Designing a minibinder against a DUF3987 domain-containing protein

The target is a DUF3987 domain-containing protein from Microbacteriaceae.

Target sequence: MGAQLVGKAFLFAAENELKANELRLLIWMSLKAMDQDKPPRYFAAREESAYGLGRLVPDEPQPFDANAAEATLDREAAFQRVKIATQGLVKSGAIERTRRGQAGNRAEYVLRFGKVA

Starting binder sequence: ESVRAFYEFLQALKEIAETGDPNARELARNLLEAAEEFLREAEKKGSSGEEKLYEEFFGKFAEHVLQFLDGMDDDDDVSVLRAIIRAIARFILQ

This is the structural model for those sequences.
């Protein structure tokens, strides 16, 4: 567990005006980051990050599921929440994207907490 | 030194629980309850394993803060929590 990373997340929040979704995601990233890495890094599927924002994302629906349209909208909304929070954290300098997510590779973020690399 | 920092943190939480915003007061009380549980566990175990208990305690604090944030709108300003956030940060980073 990254107790020191969580402490840095709280210090960053005390010194910067973060929105609720941004702070929530930053704490989640700090809990899940590989803290033995220098600098610490966060890898996660979009579904895992959405869970960190308090949303259990439904499985990708089959075309014939009775709730397929609703499930698709719920997934898209959850992913949009992650995108918005992530963009805010990048803009504030809390994190830096070091690899864009794509097939076979997850997005990678470095926890900077306002430090310039 | 860490004992002093912990008691200062408890005092800050008590002050927030008495005089803070109604929503912040509830979080402060939940955090105080967790801190009191930590003290009881630390008393049972003595000084052995202090690092592990400390990490467990921070995990619980992060969970309480995450649960509180779950009740906020995504774009809400977290300034209502600023006093609590500063108290936690000051304690963790000692």
């Amino acid at each position: 567990m990254g107790a020191q990373l969580v402490g840095k997340a709280f210090l960053f929040a005390a010194e910067n005006e973060l929105k609720a979704n941004e702070l929530r995601l930053l704490i989640w990233m700090s809990l899940k980051a590989m803290d033995q890495d220098k600098p610490p890094r966060y890898f996660a599927a979009r579904e895992e990050s959405a869970y960190g924002l308090g949303r259990l994302v439904p499985d990708e629906p089959q075309p014939f599921d009775a709730n397929a349209a609703e499930a698709t909208l719920d997934r898209e909304a959850a992913f949009q929440r992650v995108k918005i929070a992530t963009q805010g954290l990048v803009k504030s300098g809390a994190i830096e994207r070091t690899r864009r997510g794509q097939a076979g590779n997850r997005a990678e973020y470095v926890l900077r907490f306002g430090k310039v690399a | 030194e860490s004992v002093r920092a912990f008691y200062e943190f408890l005092q800050a939480l008590k002050e927030i629980a008495e005089t803070g915003d109604p929503n912040a007061r509830e979080l402060a009380r939940n955090l105080l309850e967790a801190a009191e549980e930590f003290l009881r566990e630390a008393e049972k175990k003595g000084s052995s394993g202090e690092e592990k208990l400390y990490e467990e305690f921070f995990g619980k604090f992060a969970e309480h803060v995450l649960q509180f944030l779950d009740g906020m709108d995504d774009d809400d300003d977290v300034s209502v929590l600023r006093a609590i956030i500063r108290a936690i940060a000051r304690f963790i980073l000692q």

All structures and binding outcomes here are computed predictions rather than measurements.

The first trial puts tyrosine in place of the binder's Asp77, a loop residue near the target's similarly charged Glu17. The variant scores far below the starting design, which remains the reference, the best design so far. The complex cannot be reliably modelled, so the cause is unclear, but removing a like charge is evidently not enough.

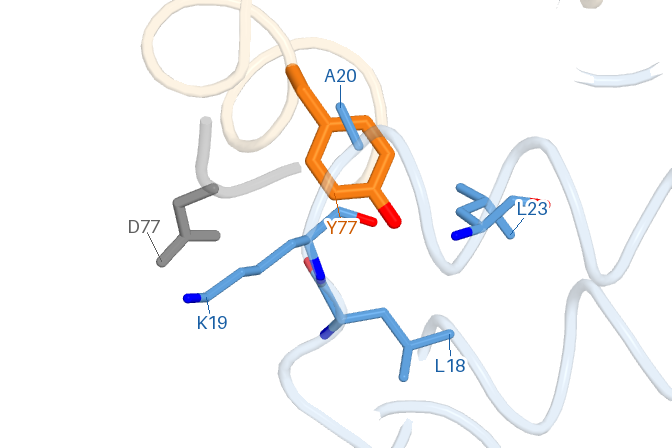
Tyrosine (orange) in place of Asp77 (gray), overlaid on the earlier pose near target Leu18, Lys19, Ala20 and Leu23 (blue). Here and below, any dashes link polar atoms that lie close in one sampled model; only those that persist from model to model count as bonds in the text.

Trial 2 puts glutamine in place of Leu66, which rests against target Arg24 and Ile27, and lysine in place of Val78, which touches target Leu18, Ala20 and Leu23. Predicted affinity decreases sharply. No dependable pose emerges; either polar side chain could be disrupting hydrophobic packing.

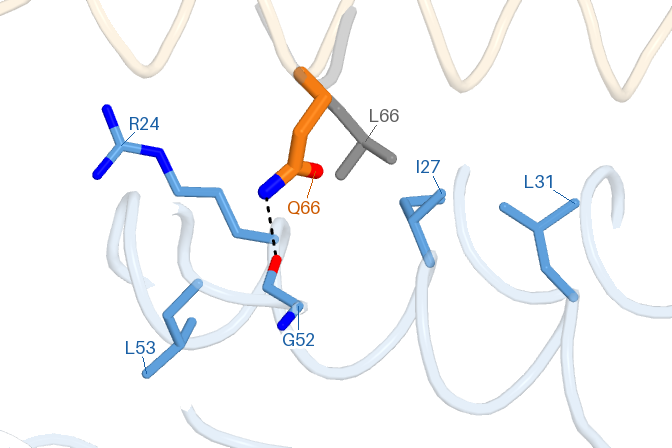
Glutamine in place of Leu66, near target Arg24, Ile27 and Leu31.

Trial 3 tests arginine in place of Leu93, which lies against target Gly7 and Leu11 from the binder's fourth helix. The swap is predicted to be beneficial and enters the reference. Arg93 gives up Gly7 but keeps Leu11 and forms a salt bridge with target Glu15. Arginine probably suits this spot because its carbon chain can pack while its charged tip reaches the acid.

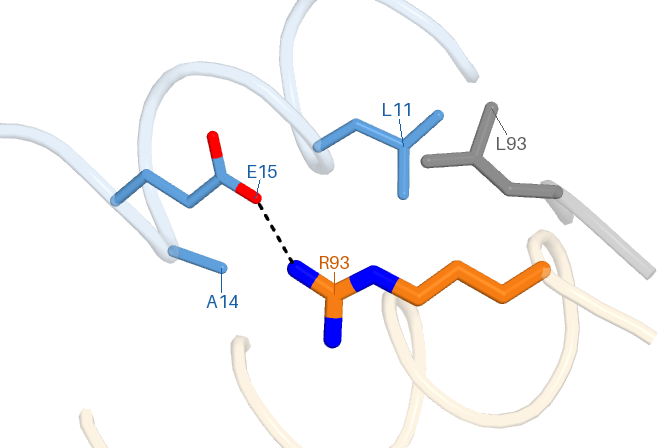
Arginine in place of Leu93, with the old binder overlaid on the new pose, near target Leu11 and Glu15.

Trial 4 changes the binder's third helix: leucine in place of Ala62, which touches target Leu31, and valine in place of Leu69, which contacts target Ala20, Leu23 and Arg24. The pair scores far below the reference. With no trustworthy pose, crowding at 62 and lost reach at 69 are both only possibilities.

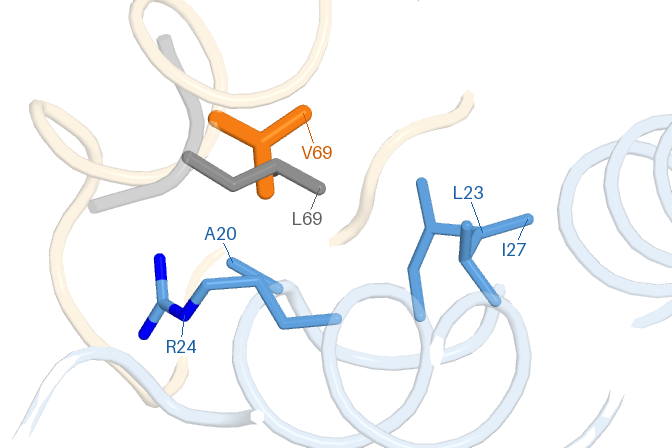
Valine in place of Leu69, near target Ala20, Leu23 and Arg24.

In trial 5, tyrosine goes in place of Phe58, which sits against target Ala3, and serine in place of Asp70, which forms a salt bridge with target Arg24. Predicted affinity decreases. Both new residues only graze those partners. The lost charge pair is a plausible cause, though the swaps cannot be separated.

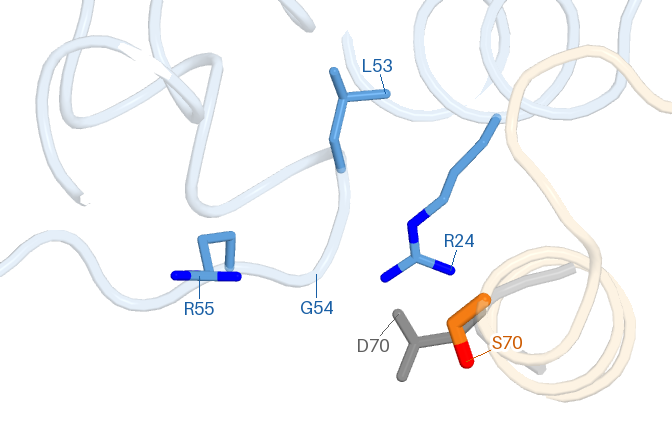
Serine in place of Asp70, near target Arg24, Gly54 and Arg55.

Trial 6 tries isoleucine in place of Val65, which nestles against target Phe10 and Ile27. The swap is predicted to be neutral and is not kept. Ile65 retains Phe10 but loses Ile27, so the extra carbon seems to buy no useful packing.

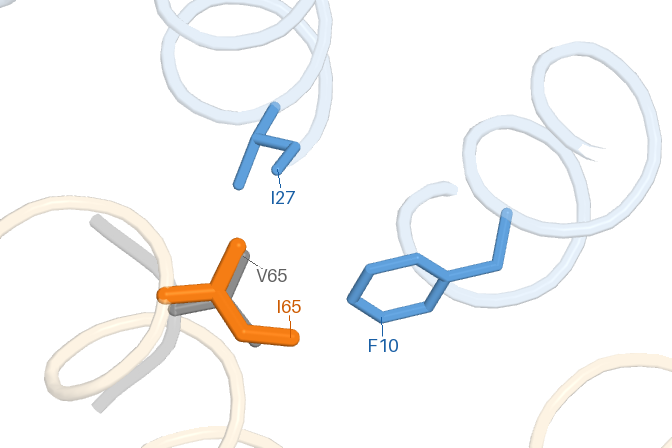
Isoleucine in place of Val65, near target Phe10 and Ile27.

Trial 7 introduces tyrosine in place of Phe68, which has no lasting contact with the target. The variant scores level with the reference and is set aside. Tyr68 also stays clear of the target, and the contacts gained and lost elsewhere apparently balance.

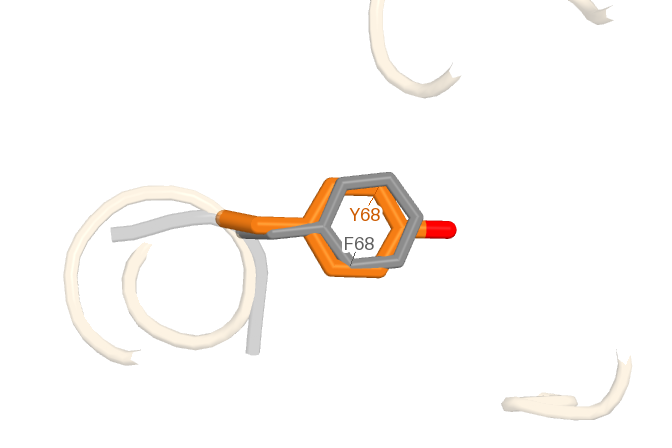
Tyrosine in place of Phe68, with no target residue close enough to draw.

Trial 8 combines aspartate in place of Leu66, which contacts target Arg24 and Ile27, with leucine in place of Ala89, which touches target Leu11. Together they are predicted to be strongly deleterious. Asp66 gains a salt bridge with Arg24 but loses Ile27, while Leu89 keeps Leu11 as the binder's Ile92 and Arg93 lose it. A new charge pair may be poor compensation for disturbed packing at either site.

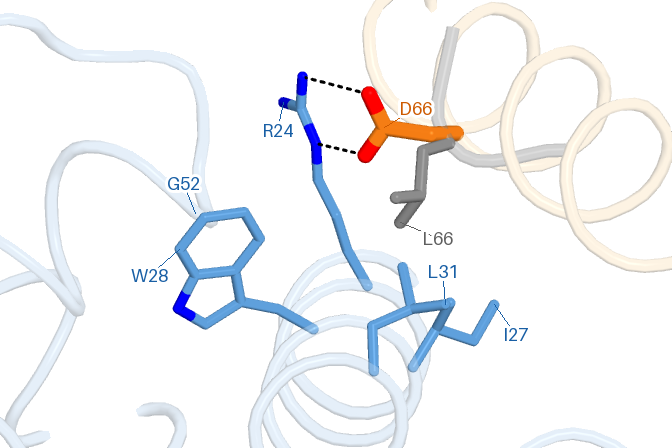
Aspartate in place of Leu66, near target Arg24, Ile27 and Trp28.

Trial 9 puts asparagine in place of Asp77, which brushes target Leu18, and isoleucine in place of Ala89, beside target Leu11. Predicted affinity decreases steeply, and no reliable complex is found. Position 89 may lack room for bulk, but the loop may equally need Asp77, whose replacement alone was costly in trial 1.

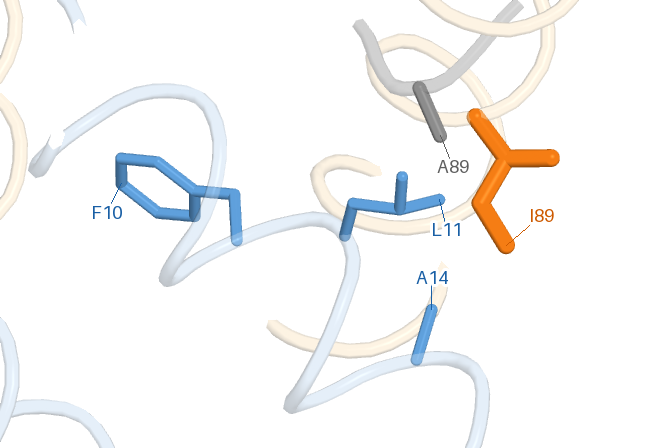
Isoleucine in place of Ala89, near target Phe10, Leu11 and Ala14.

Trial 10 brings serine in place of Lys52, which makes no persistent target contact, and valine in place of Gly59, which just reaches target Met1. This design scores above the reference and replaces it. Ser52 stays off the target, whereas Val59 packs against Met1 and Leu31, and the binder's Ala62 gains target Val6. Filling the space beside glycine is the likelier explanation, although neither swap is tested alone.

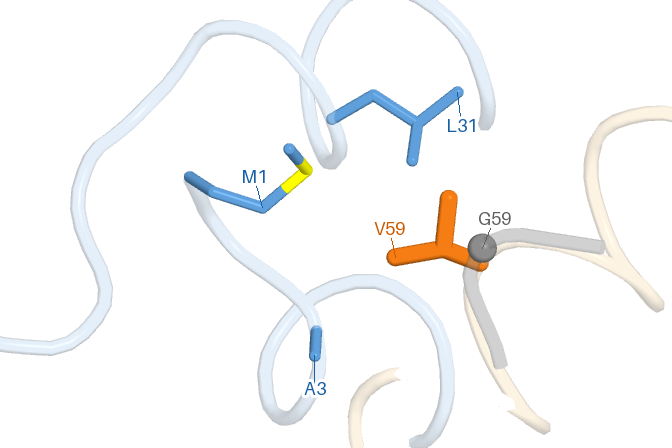
Valine in place of Gly59, near target Met1, Ala3 and Leu31.

Trial 11 returns to isoleucine in place of Val65, still against target Phe10 and Ile27. This time the swap is predicted to be deleterious. Ile27 is lost again, but now the binder's Phe61 also loses target Phe10, and Ala62 loses Val6. Bulk that was tolerated earlier may disturb a more closely seated helix.

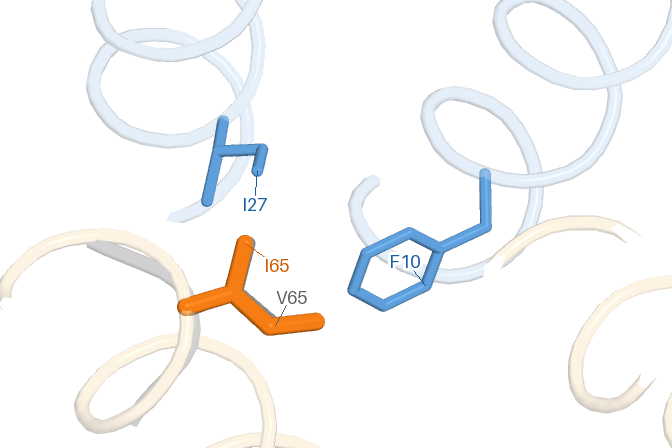
Isoleucine in place of Val65 in the updated reference, near target Phe10 and Ile27.

Trial 12 puts serine in place of both Glu1 and Asp21, neither in regular contact with the target, and leucine in place of Val78, which touches target Ala20 and Leu23. Predicted affinity increases, and all three swaps join the reference. The serines remain off the interface, and Leu78 keeps only Ala20. The binder's Asp74 gains packing against target Lys19 and hydrogen bonds to the backbone of Ala20 and Asn21, while Asp70 loses its salt bridge with Arg24. A resettled loop may explain the gain, but no single swap can be credited.

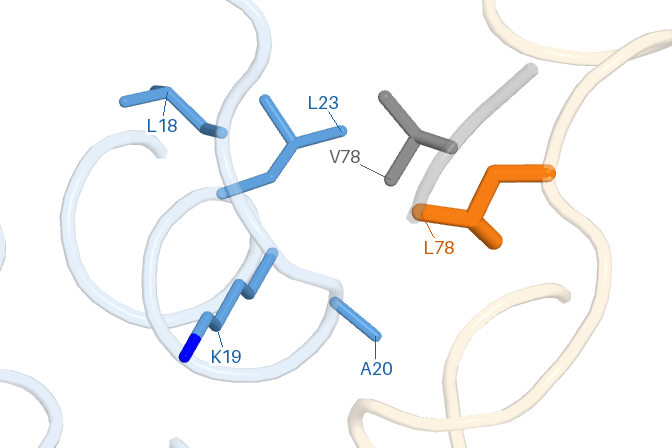
Leucine in place of Val78, near target Lys19, Ala20 and Leu23.

Trial 13 tests arginine in place of Glu33, glutamate in place of Leu39 and tyrosine in place of Glu63, all positions without a stable target contact. Predicted affinity is essentially unchanged, so the reference stands. Only Tyr63 reaches the target, at Leu31, which may add little because the binder's Val59 and Ala62 already cover that residue.

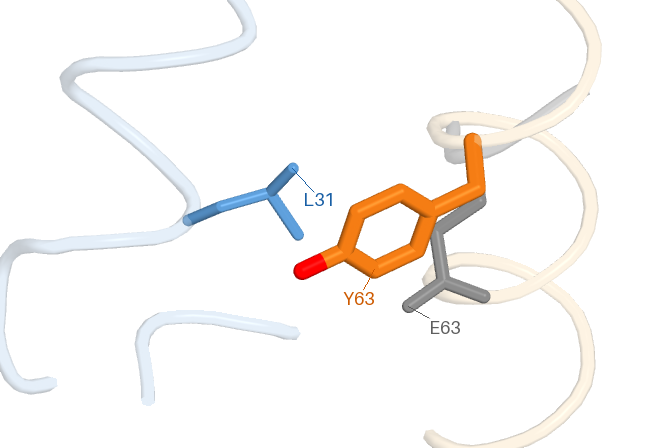
Tyrosine in place of Glu63, near target Leu31.

Trial 14 uses histidine in place of Arg93, which packs against target Leu11 and pairs with Glu15. The variant scores below the reference. His93 hardly reaches Leu11 and forms no salt bridge. Histidine is shorter and mostly uncharged, so this supports the idea that both length and charge matter here.

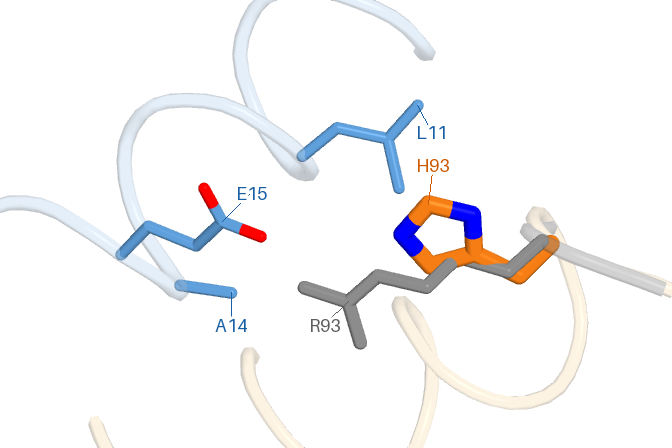
Histidine in place of Arg93, near target Leu11 and Glu15.

Trial 15 puts serine in place of Ala62, phenylalanine in place of Leu66 and glutamate in place of Leu78. The old residues touch target Val6 and Leu31, Arg24 and Ile27, and Ala20, respectively. The combination is predicted to be highly deleterious. Phe66 adds target Trp28 and Leu31, but Ser62 makes only glancing contacts, Glu78 leaves the interface, and the binder's Val65 and Leu69 lose packing. The ring may wedge the helix away, or the polar swaps may loosen it.

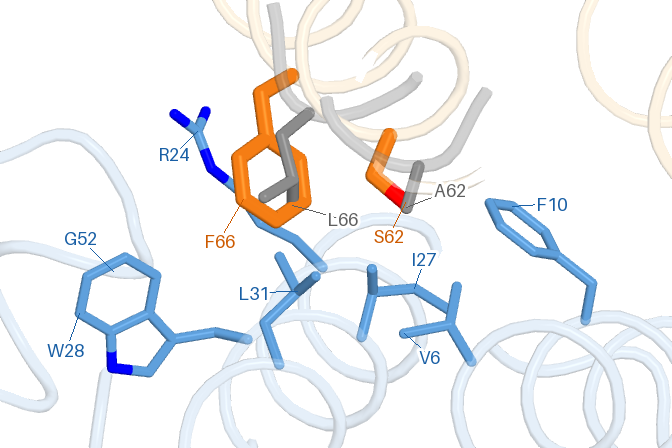
Phenylalanine in place of Leu66 and serine in place of Ala62, near target Val6, Ile27, Trp28 and Leu31.

Trial 16 pairs tyrosine in place of Glu63, which stays off the target, with serine in place of Asp70, now only skimming target Arg24 and Gly54. The variant scores about the same as the reference and is not adopted. Tyr63 again meets Leu31, and Ser70 hydrogen-bonds to Arg24. Unlike in trial 5, position 70 has no salt bridge to lose, which may explain the tolerance.

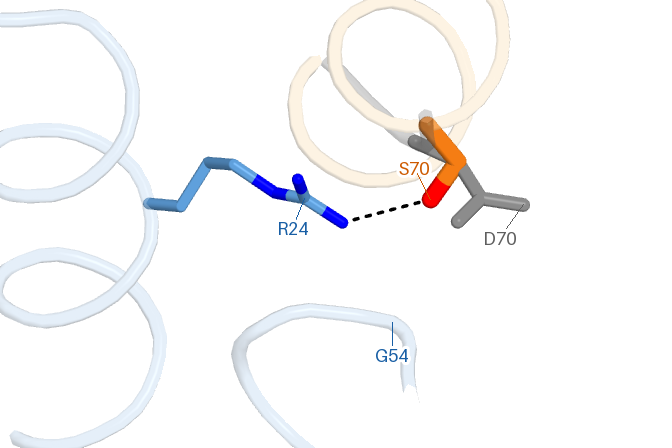
Serine in place of Asp70, near target Arg24 and Gly54.

Trial 17 tries tyrosine in place of Phe58, now in faint contact with target Ala3 and Val6. The swap is predicted to be neutral, leaving the reference unchanged. Tyr58 merely brushes those residues and Phe10. This hints that Ser70 caused the loss in trial 5, though the reference has since changed.

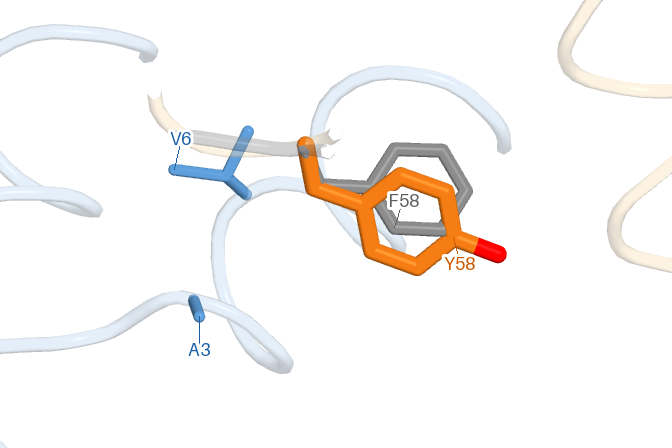
Tyrosine in place of Phe58, near target Ala3 and Val6.

The best design overall comes from trial 12 and carries Ser1, Ser21, Ser52, Val59, Leu78 and Arg93. It scores far above the starting design, with a confidently predicted interface.

Final binder sequence: SSVRAFYEFLQALKEIAETGSPNARELARNLLEAAEEFLREAEKKGSSGEESLYEEFFVKFAEHVLQFLDGMDDDDDLSVLRAIIRAIARFIRQ

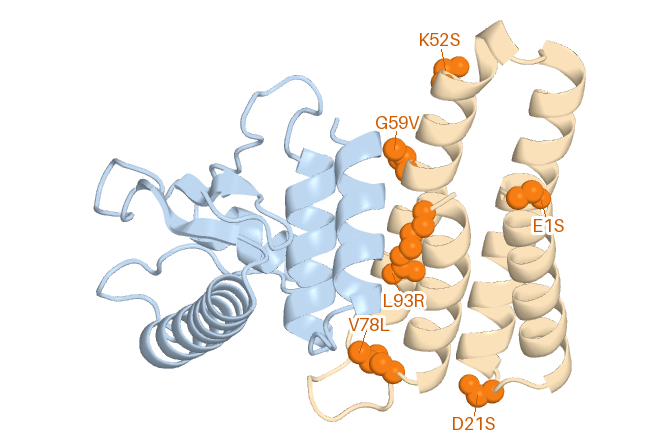
The final complex, with the target pale blue, the binder pale orange and the changed side chains as orange spheres.

The predictions favor a binder that lays modestly sized hydrophobic side chains across target Met1, Val6, Phe10, Leu23, Ile27 and Leu31. Binder Val59, Ala62, Val65, Leu66 and Leu69 supply these from the third helix, joined by the ring of Phe61, while Ile85 and Ile92 in the fourth cover target Phe10, Ala14 and Leu11. Around this core, the predictions favor a long, positive side chain at 93 for target Glu15. The modelled interface also pairs binder Arg82 with Glu17 and Asp73 with Arg55, and anchors the loop through Asp74 and a nonpolar Leu78 at target Ala20.

They argue against histidine at 93, isoleucine at 65 and tyrosine at 77. Less certainly, since these swaps came in combination, they disfavor replacing Ala62 or Leu66, shortening Leu69, charging position 78 or enlarging Ala89. Tyrosine at 58, 63 or 68 brings no predicted gain.